Fitting a nanobody to the N-terminal domain of CheR

How does a binder cover greasy side chains without stranding the polar groups between them? The N-terminal domain of the bacterial chemotaxis receptor methyltransferase CheR poses this problem, with a largely helical site where aromatic rings lie among glutamines and backbone groups. All structures and binding effects here are predictions from modelled interfaces, not measurements.

Target: MNEEIKNIEIQLLLEGIYRIYGYYFRNYSLASLKRRLKQRMAAEKVDTISGLQERIFHQPESMQALFYDLSINVTEFFRNPNFL

Starting nanobody: EVQLVESGGGLVQAGGSLRLSCAASGFISNIILTTWYRQAPGKEREWVAAIAASGITTYADSVKGRFTISRDNSKNTVYLQMNSLKPEDTAVYYCNVVRVNRANIFPDYWGQGTQVTVSS

Folding the sequences together gives this model.
Amino acid sequence: MNEEIKNIEIQLLLEGIYRIYGYYFRNYSLASLKRRLKQRMAAEKVDTISGLQERIFHQPESMQALFYDLSINVTEFFRNPNFL
Amino acid sequence: EVQLVESGGGLVQAGGSLRLSCAASGFISNIILTTWYRQAPGKEREWVAAIAASGITTYADSVKGRFTISRDNSKNTVYLQMNSLKPEDTAVYYCNVVRVNRANIFPDYWGQGTQVTVSS
């Protein structure tokens, strides 16, 4: 896959998420976002950003799961009991 | 902390109607997605309807045309109007909320559920 095309697909996905859900991912670098999207793609068993987009726009549980993945900073605290 | 309270469940005959409510107890803001799920005995939990911050609604095929999700922003409450109920709609219904702020995406929130029983 051409990396420039993939970056365009990611930007379109982010725009769609903004229009539907009202949130734009401003606090993530592109590299960090790509990593998390790749993890969600594996979990959803899709091979492309466009395939992930179909899931995110039409399956509420897929968007819920993506947002949970992005919220890992809170769950990181609970995963390490020495922080309590 | 924030709690979600589902209400409106009950026993109803097939063909009847119920309206479920999902209200936040406490302060909750910047909700981007509210989803109703249901779980019947011995089945996996499944989504049935969702409403996004934009107001766009999505329905599972099994409930399209019978269920309507709506939101009253003044009350921070989401409703599920269930019409033409069938015995297969019998389940515990849960609401799930996803929220964000400028700096953070928070773990999702679940209610305790409300029982819907549809008799034939």
């Amino acid at each position: 896959m051409n990396e420039e095309i993939k970056n365009i697909e990611i930007q379109l996905l982010l725009e769609g998420i903004y229009r539907i859900y009202g949130y734009y991912f401003r606090n993530y670098s592109l590299a960090s976002l790509k990593r998390r999207l790749k993890q969600r793609m594996a979990a959803e068993k899709v091979d492309t950003i466009s395939g992930l987009q179909e899931r995110i726009f039409h399956q509420p549980e897929s968007m819920q799961a993506l947002f949970y993945d992005l919220s890992i900073n809170v769950t990181e605290f609970f995963r390490n009991p020495n922080f309590l | 902390e924030v709690q979600l309270v589902e209400s409106g469940g009950g026993l109803v005959q097939a063909g009847g109607s119920l309206r479920l409510s999902c209200a936040a107890s406490g302060f909750i803001s910047n909700i981007i997605l509210t989803t109703w799920y249901r779980q019947a005995p011995g089945k996996e939990r499944e989504w049935v309807a969702a409403i996004a911050a934009s107001g766009i609604t999505t329905y599972a095929d099994s409930v399209k045309g019978r269920f309507t999700i709506s939101r009253d922003n003044s009350k921070n409450t989401v409703y599920l109007q269930m019409n033409s109920l069938k015995p297969e709609d019998t389940a515990v219904y849960y609401c799930n909320v996803v929220r964000v702020n400028r700096a953070n995406i928070f773990p999702d929130y679940w209610g305790q559920g409300t029982q819907v029983t549809v008799s034939s």

Numbering is sequential along each chain. Substituted residues always belong to the binder, and the residues they touch to the target. Each variant is made from the best design so far and compared with it.

1. Is Ser54Trp/Ile105Val predicted to harm or help the complex? Ser54 in CDR2 hydrogen-bonds to the Ile20 backbone, and Ile105 in CDR3 rests on Tyr23, Phe67 and Ser71. The pair looks very harmful. No reliable pose emerges, so contacts cannot explain the loss.

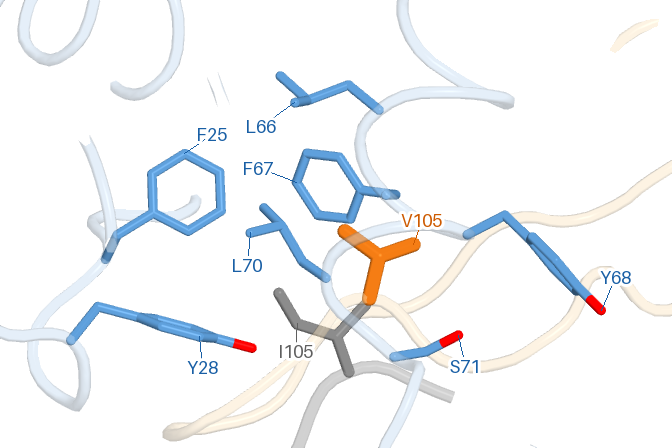
Ile105Val overlaid on the earlier pose near Phe67, Tyr68 and Ser71, with the old side chain gray, the new one orange and target residues blue. The close-ups each come from a single predicted structure, whose polar contacts are dashed; the text goes by what most predictions agree on, which may be fewer bonds.

2. Is predicted binding preserved, improved or reduced by Asn96Ser/Pro107Asn in CDR3? Asn96 grazes Gln64, while Pro107 has no lasting contact. Binding is preserved in the model. Ser96 hydrogen-bonds to Gln64, but binder Val100 and Ile105 leave Phe67, perhaps cancelling the gain.

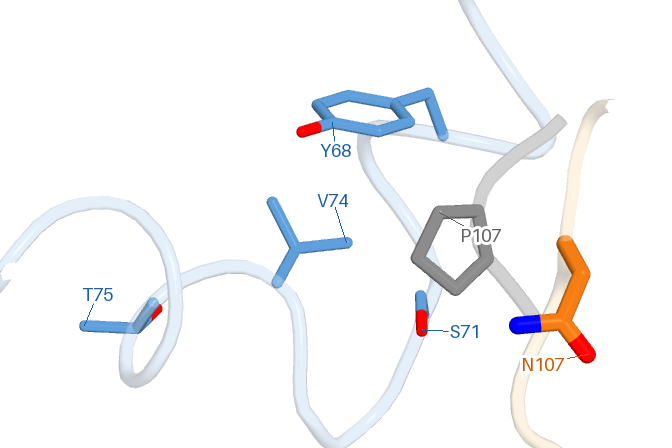
Pro107Asn with target Tyr68, Ser71 and Val74.

3. How does Ala50Ser/Val100Tyr change binding? Ala50 in CDR2 touches Pro60, and Val100 in CDR3 meets Tyr23 and Phe67. It erodes predicted binding. Ser50 keeps Pro60, but Tyr100 holds only Tyr23, and binder Val98 also loses Phe67. A rigid ring may fit poorly between these target aromatics.

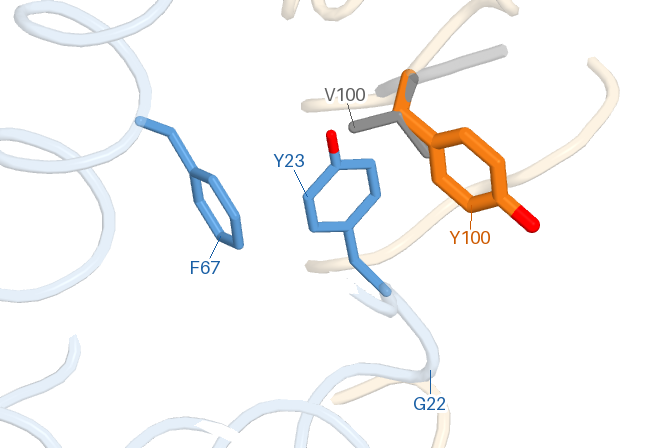
Val100Tyr with target Gly22, Tyr23 and Phe67.

4. Would one expect Thr35Trp/Ile105Val to bind less well? Thr35 in CDR1 brushes Pro60, and Ile105 lies against Tyr23, Phe67 and Ser71. Yes, much weaker binding is anticipated. Trp35 reaches Pro60 and Glu61, Val105 settles on Phe67 and Tyr68, and binder Tyr37 loses its hydrogen bond to Gln64. Both Val105 variants fare badly, though each also introduces a tryptophan.

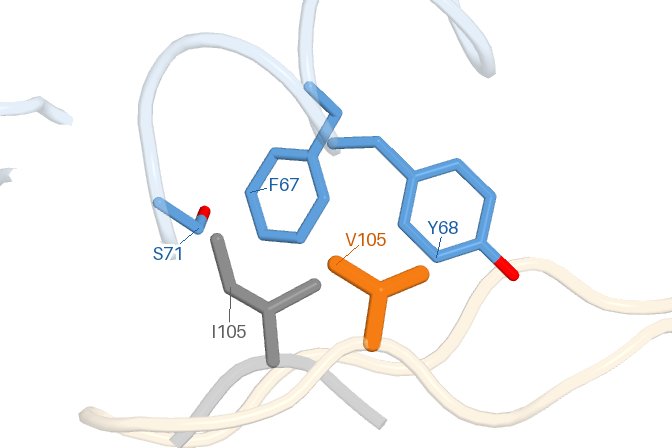
Ile105Val near Phe67, Tyr68 and Ser71, with the old binder overlaid on the new pose.

5. Would Ala53Ile/Ile56Phe outcompete the best design so far? In CDR2, Ala53 sits on Tyr21 and Ile56 skims Ile20. No, it is predicted to lose. Ile53 keeps Tyr21 and Phe56 presses on Ile20, but binder Tyr37 stops packing against Gln64. The added bulk may unseat the binder.

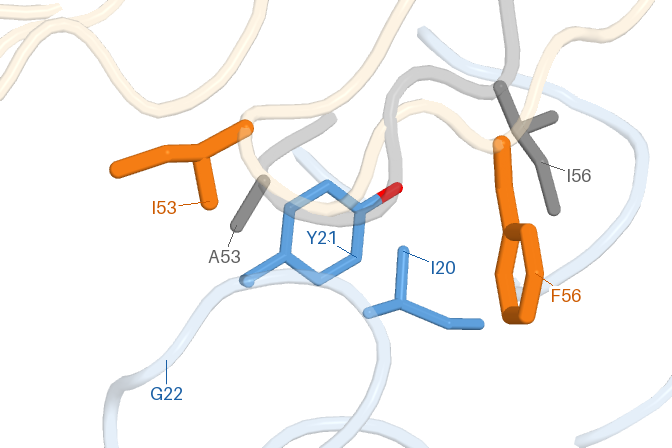
Ala53Ile/Ile56Phe with target Ile20, Tyr21 and Gly22.

6. Does Val98Phe/Asn104Gly/Asp108Asn in CDR3 harm or help? Val98 contacts Gln64 and Phe67, Asn104 has no steady partner, and Asp108 grazes Gln64. It is predicted to help and is carried forward. Phe98 spans Met63, Gln64, Phe67 and Tyr68, while Gly104 and Asn108 make only glancing contact. The ring's wider coverage plausibly outweighs binder Tyr37 losing Gln64, though its contribution is not isolated.

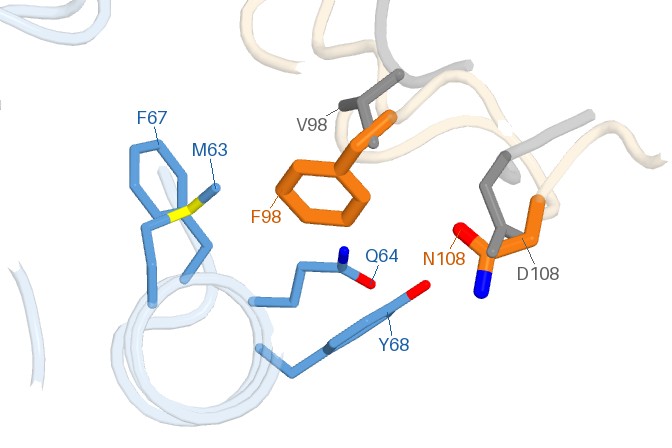
Val98Phe/Asp108Asn near Met63, Gln64, Phe67 and Tyr68, with the old binder overlaid on the new pose.

7. Does binding hold, rise or fall with Asn30Met/Leu33Trp in CDR1? Asn30 brushes Pro81 and Asn82, and Leu33 now rests on Pro60 and Met63. Predicted binding falls sharply. Met30 finds no steady partner. Trp33 adds Tyr21, Gln64 and Phe67, but binder Ile32 and Phe98 lose Met63, suggesting that the indole crowds its neighbors.

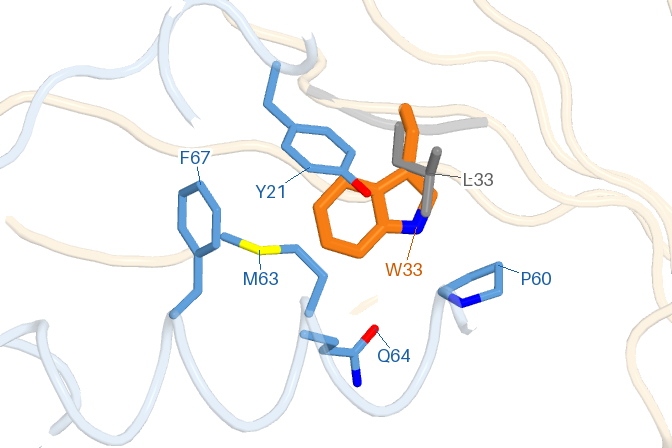
Leu33Trp near Tyr21, Pro60 and Met63, with the old binder overlaid on the new pose.

8. What does Ile28Phe/Phe98Ala do to binding? Ile28 in CDR1 makes no lasting contact, while Phe98 covers Met63, Gln64, Phe67 and Tyr68. It greatly weakens modelled binding. Phe28 stays off the target and Ala98 retains only Phe67, probably because a methyl group cannot fill the ring's space.

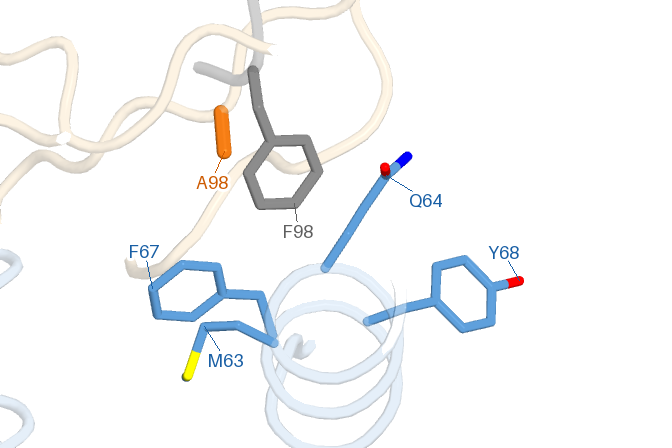
Phe98Ala with target Met63, Gln64, Phe67 and Tyr68.

9. Should Ile31Thr/Ala103Val be expected to bind less well? Ile31 in CDR1 has no steady partner, and Ala103 in CDR3 skims Val74. No, comparable binding is anticipated. Thr31 stays clear and Val103 just reaches Ile72, so both seem peripheral.

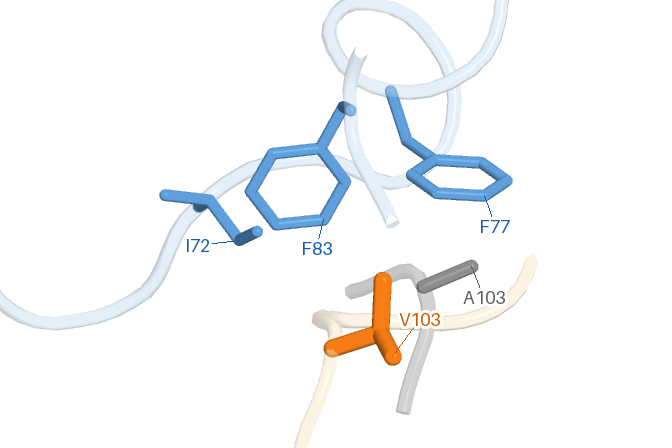
Ala103Val near Ile72, Phe77 and Phe83, with the old binder overlaid on the new pose.

10. Could Thr35Ile/Ser54Lys/Ile105Phe beat the best design so far? Thr35 grazes Pro60, Ser54 hydrogen-bonds to Ile20, and Ile105 now meets Phe67 and Tyr68. Probably not; they are evenly matched in the model. Ile35 packs against Pro60, Lys54 keeps the backbone-to-backbone bond and reaches Arg19, and Phe105 moves to Ile72 and Val74. Reduced coverage of Phe67 may offset these gains.

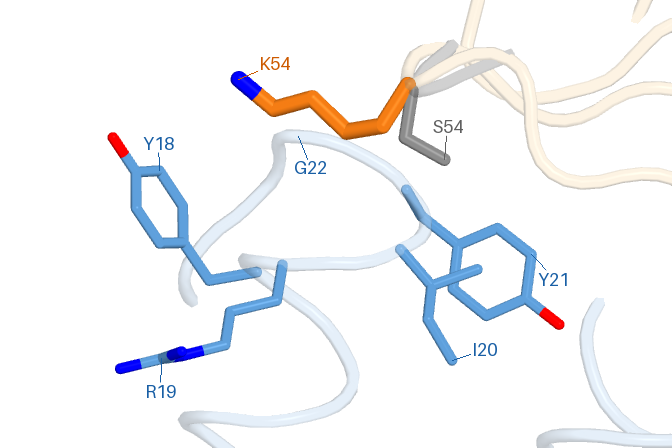
Ser54Lys near Arg19, Ile20 and Tyr21, with the old binder overlaid on the new pose.

11. Is Ile31Leu/Leu33Phe harmful or helpful? Ile31 lacks a regular contact, and Leu33 lies on Pro60 and Met63. Harmful, by prediction. Leu31 brushes Tyr21, and Phe33 adds Tyr21 and Gln64. As with tryptophan here, binder Ile32 and Phe98 lose Met63, again suggesting crowding.

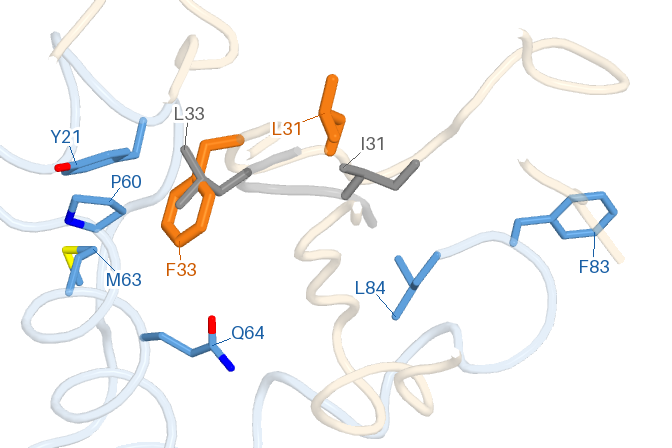
Ile31Leu/Leu33Phe with target Tyr21, Pro60, Met63 and Gln64.

12. Is binding preserved, improved or reduced after Ile32Tyr/Ser54Gly? Ile32 in CDR1 touches Tyr21, Met63 and Phe67, while Ser54 bonds to Ile20 through both backbone and side chain. Modelled binding is reduced. Gly54 keeps only the backbone bond. Tyr32 trades Met63 for Tyr23 and may displace binder Val100, which loses Tyr23 and Phe67.

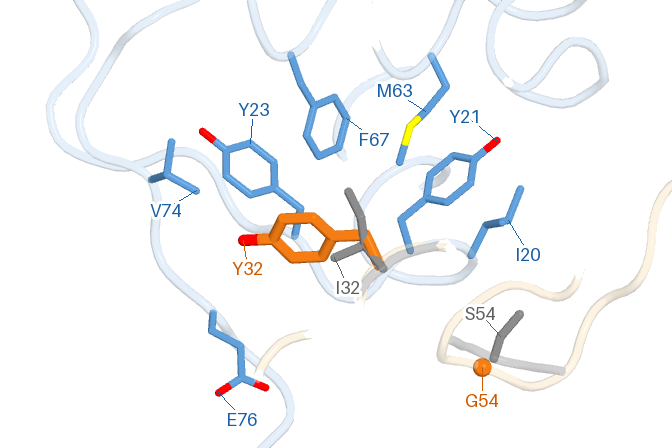
Ile32Tyr/Ser54Gly with target Ile20, Tyr21, Tyr23 and Phe67.

13. How does Phe106Ile/Pro107Tyr in CDR3 alter binding? Phe106 only skims Tyr68, and Pro107 has no lasting contact. It boosts predicted binding and is kept. Ile106 takes over Phe67 and Tyr68 from binder Ile105, and binder Asn96 and Trp47 gain hydrogen bonds to Gln64 and Gln59, respectively. Tyr107 finds no steady partner, though removing proline may let the loop settle differently.

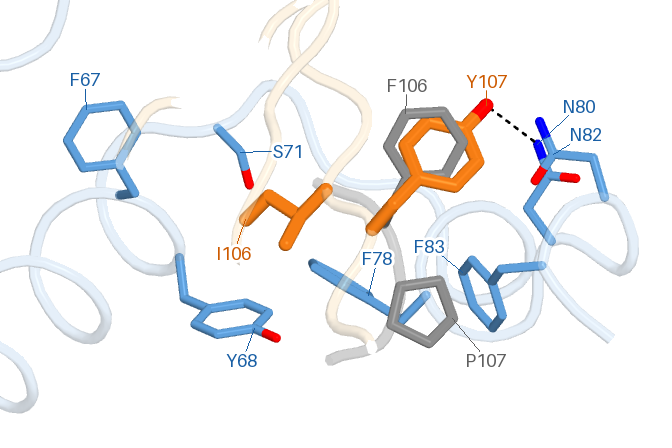
Phe106Ile/Pro107Tyr near Phe67, Tyr68 and Ser71, with the old binder overlaid on the new pose.

14. Would one anticipate weaker binding from Ile32Asn/Val100Ile? Ile32 rests on Tyr21, Met63 and Phe67, and Val100 on Tyr23 and Phe67. No, better binding is expected, and both substitutions are kept. Asn32 hydrogen-bonds to the Tyr21 backbone, while Ile100 holds the same rings as valine. Binder Arg102 also moves away from target Arg26, so the new bond and eased repulsion may both contribute.

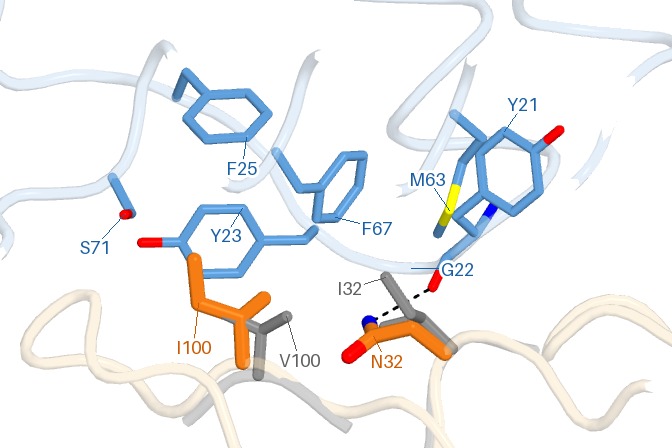
Ile32Asn/Val100Ile with target Tyr21, Tyr23 and Phe67.

15. Would Ala53Pro/Ser54Tyr/Ile100Met outdo the best design so far? Ala53 touches Tyr21, Ser54 bonds to Ile20, and Ile100 meets Tyr23 and Phe67. Plausibly not; the prediction is about even. Pro53 keeps Tyr21, Tyr54 exchanges the Ile20 bonds for packing on Arg19 and Gly22, and flexible Met100 extends to Phe25 and Ser71. Extra packing may balance the lost hydrogen bonds.

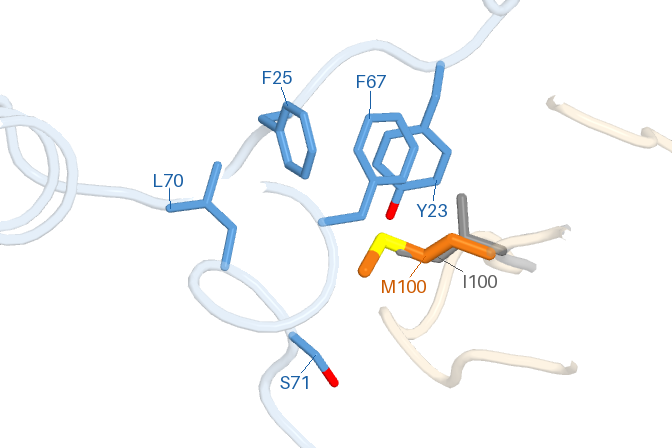
Ile100Met with target Tyr23, Phe25, Phe67 and Ser71.

16. Does Leu33Pro/Phe98Leu hurt or help the complex? Leu33 covers Tyr21, Pro60 and Met63, and Phe98 covers Met63, Gln64, Phe67 and Tyr68. It is predicted to hurt badly. The model finds no trustworthy pose, leaving the cause uncertain, though proline could distort CDR1 and leucine lacks the ring's breadth.

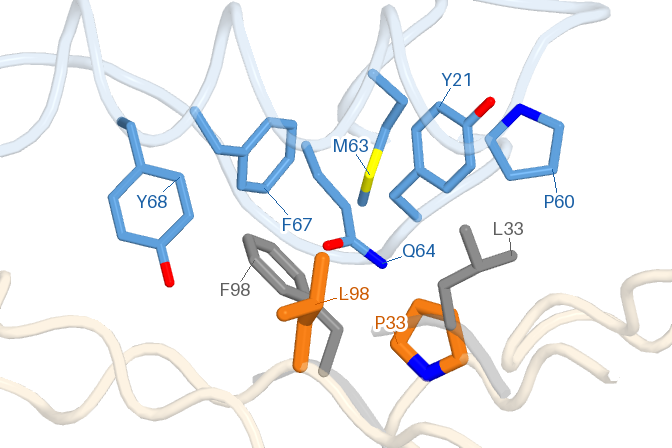
Leu33Pro/Phe98Leu overlaid on the earlier pose near Pro60, Met63 and Phe67.

17. Is binding maintained, strengthened or weakened by Leu33Arg/Ile100Ser? Leu33 lies on Tyr21, Pro60 and Met63, and Ile100 on Tyr23 and Phe67. It is much weakened in the model. Arg33 hydrogen-bonds to Gln64 and the Pro60 backbone, but Ser100 loses Phe67 and binder Asn96 loses its bond to Gln64. The new bonds probably cannot repay burying a charge and giving up nonpolar contact.

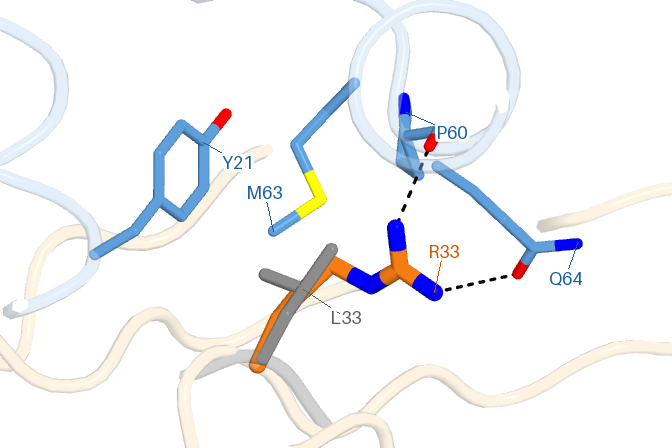
Leu33Arg near Tyr21, Pro60, Met63 and Gln64, with the old binder overlaid on the new pose.

The best design overall is variant 14, carrying Ile32Asn/Val98Phe/Val100Ile/Asn104Gly/Phe106Ile/Pro107Tyr/Asp108Asn. It has a confidently modelled interface and is predicted to bind far better than the starting nanobody.

Final sequence: EVQLVESGGGLVQAGGSLRLSCAASGFISNINLTTWYRQAPGKEREWVAAIAASGITTYADSVKGRFTISRDNSKNTVYLQMNSLKPEDTAVYYCNVFRINRAGIIYNYWGQGTQVTVSS

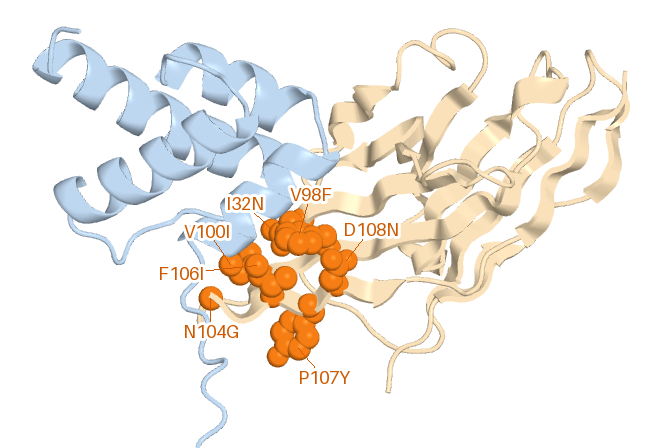
The final complex, with the target pale blue, the binder pale orange and side chains that differ from the start as orange spheres.

What does this target want from a binder? The predictions favor nonpolar coverage around target Phe67: an aromatic ring at binder position 98, flanked by aliphatic side chains at 100 and 106. They favor leucine at binder position 33, against target Tyr21, Pro60 and Met63.

Around that core, the favored design supplies neutral hydrogen-bonding partners: Asn32 for the target's Tyr21 backbone, Ser54 for its Ile20 backbone, Trp47 for Gln59, and Asn96 and Asn108 for Gln64. Position 54 also tolerates lysine or tyrosine in the combinations tried.

The predictions disfavor rings, proline or arginine at binder position 33, a smaller side chain at 98, and tyrosine or serine at 100. Since substitutions always come in groups, these preferences are inferences. Extra contact appears to help only when neighboring residues keep a good fit.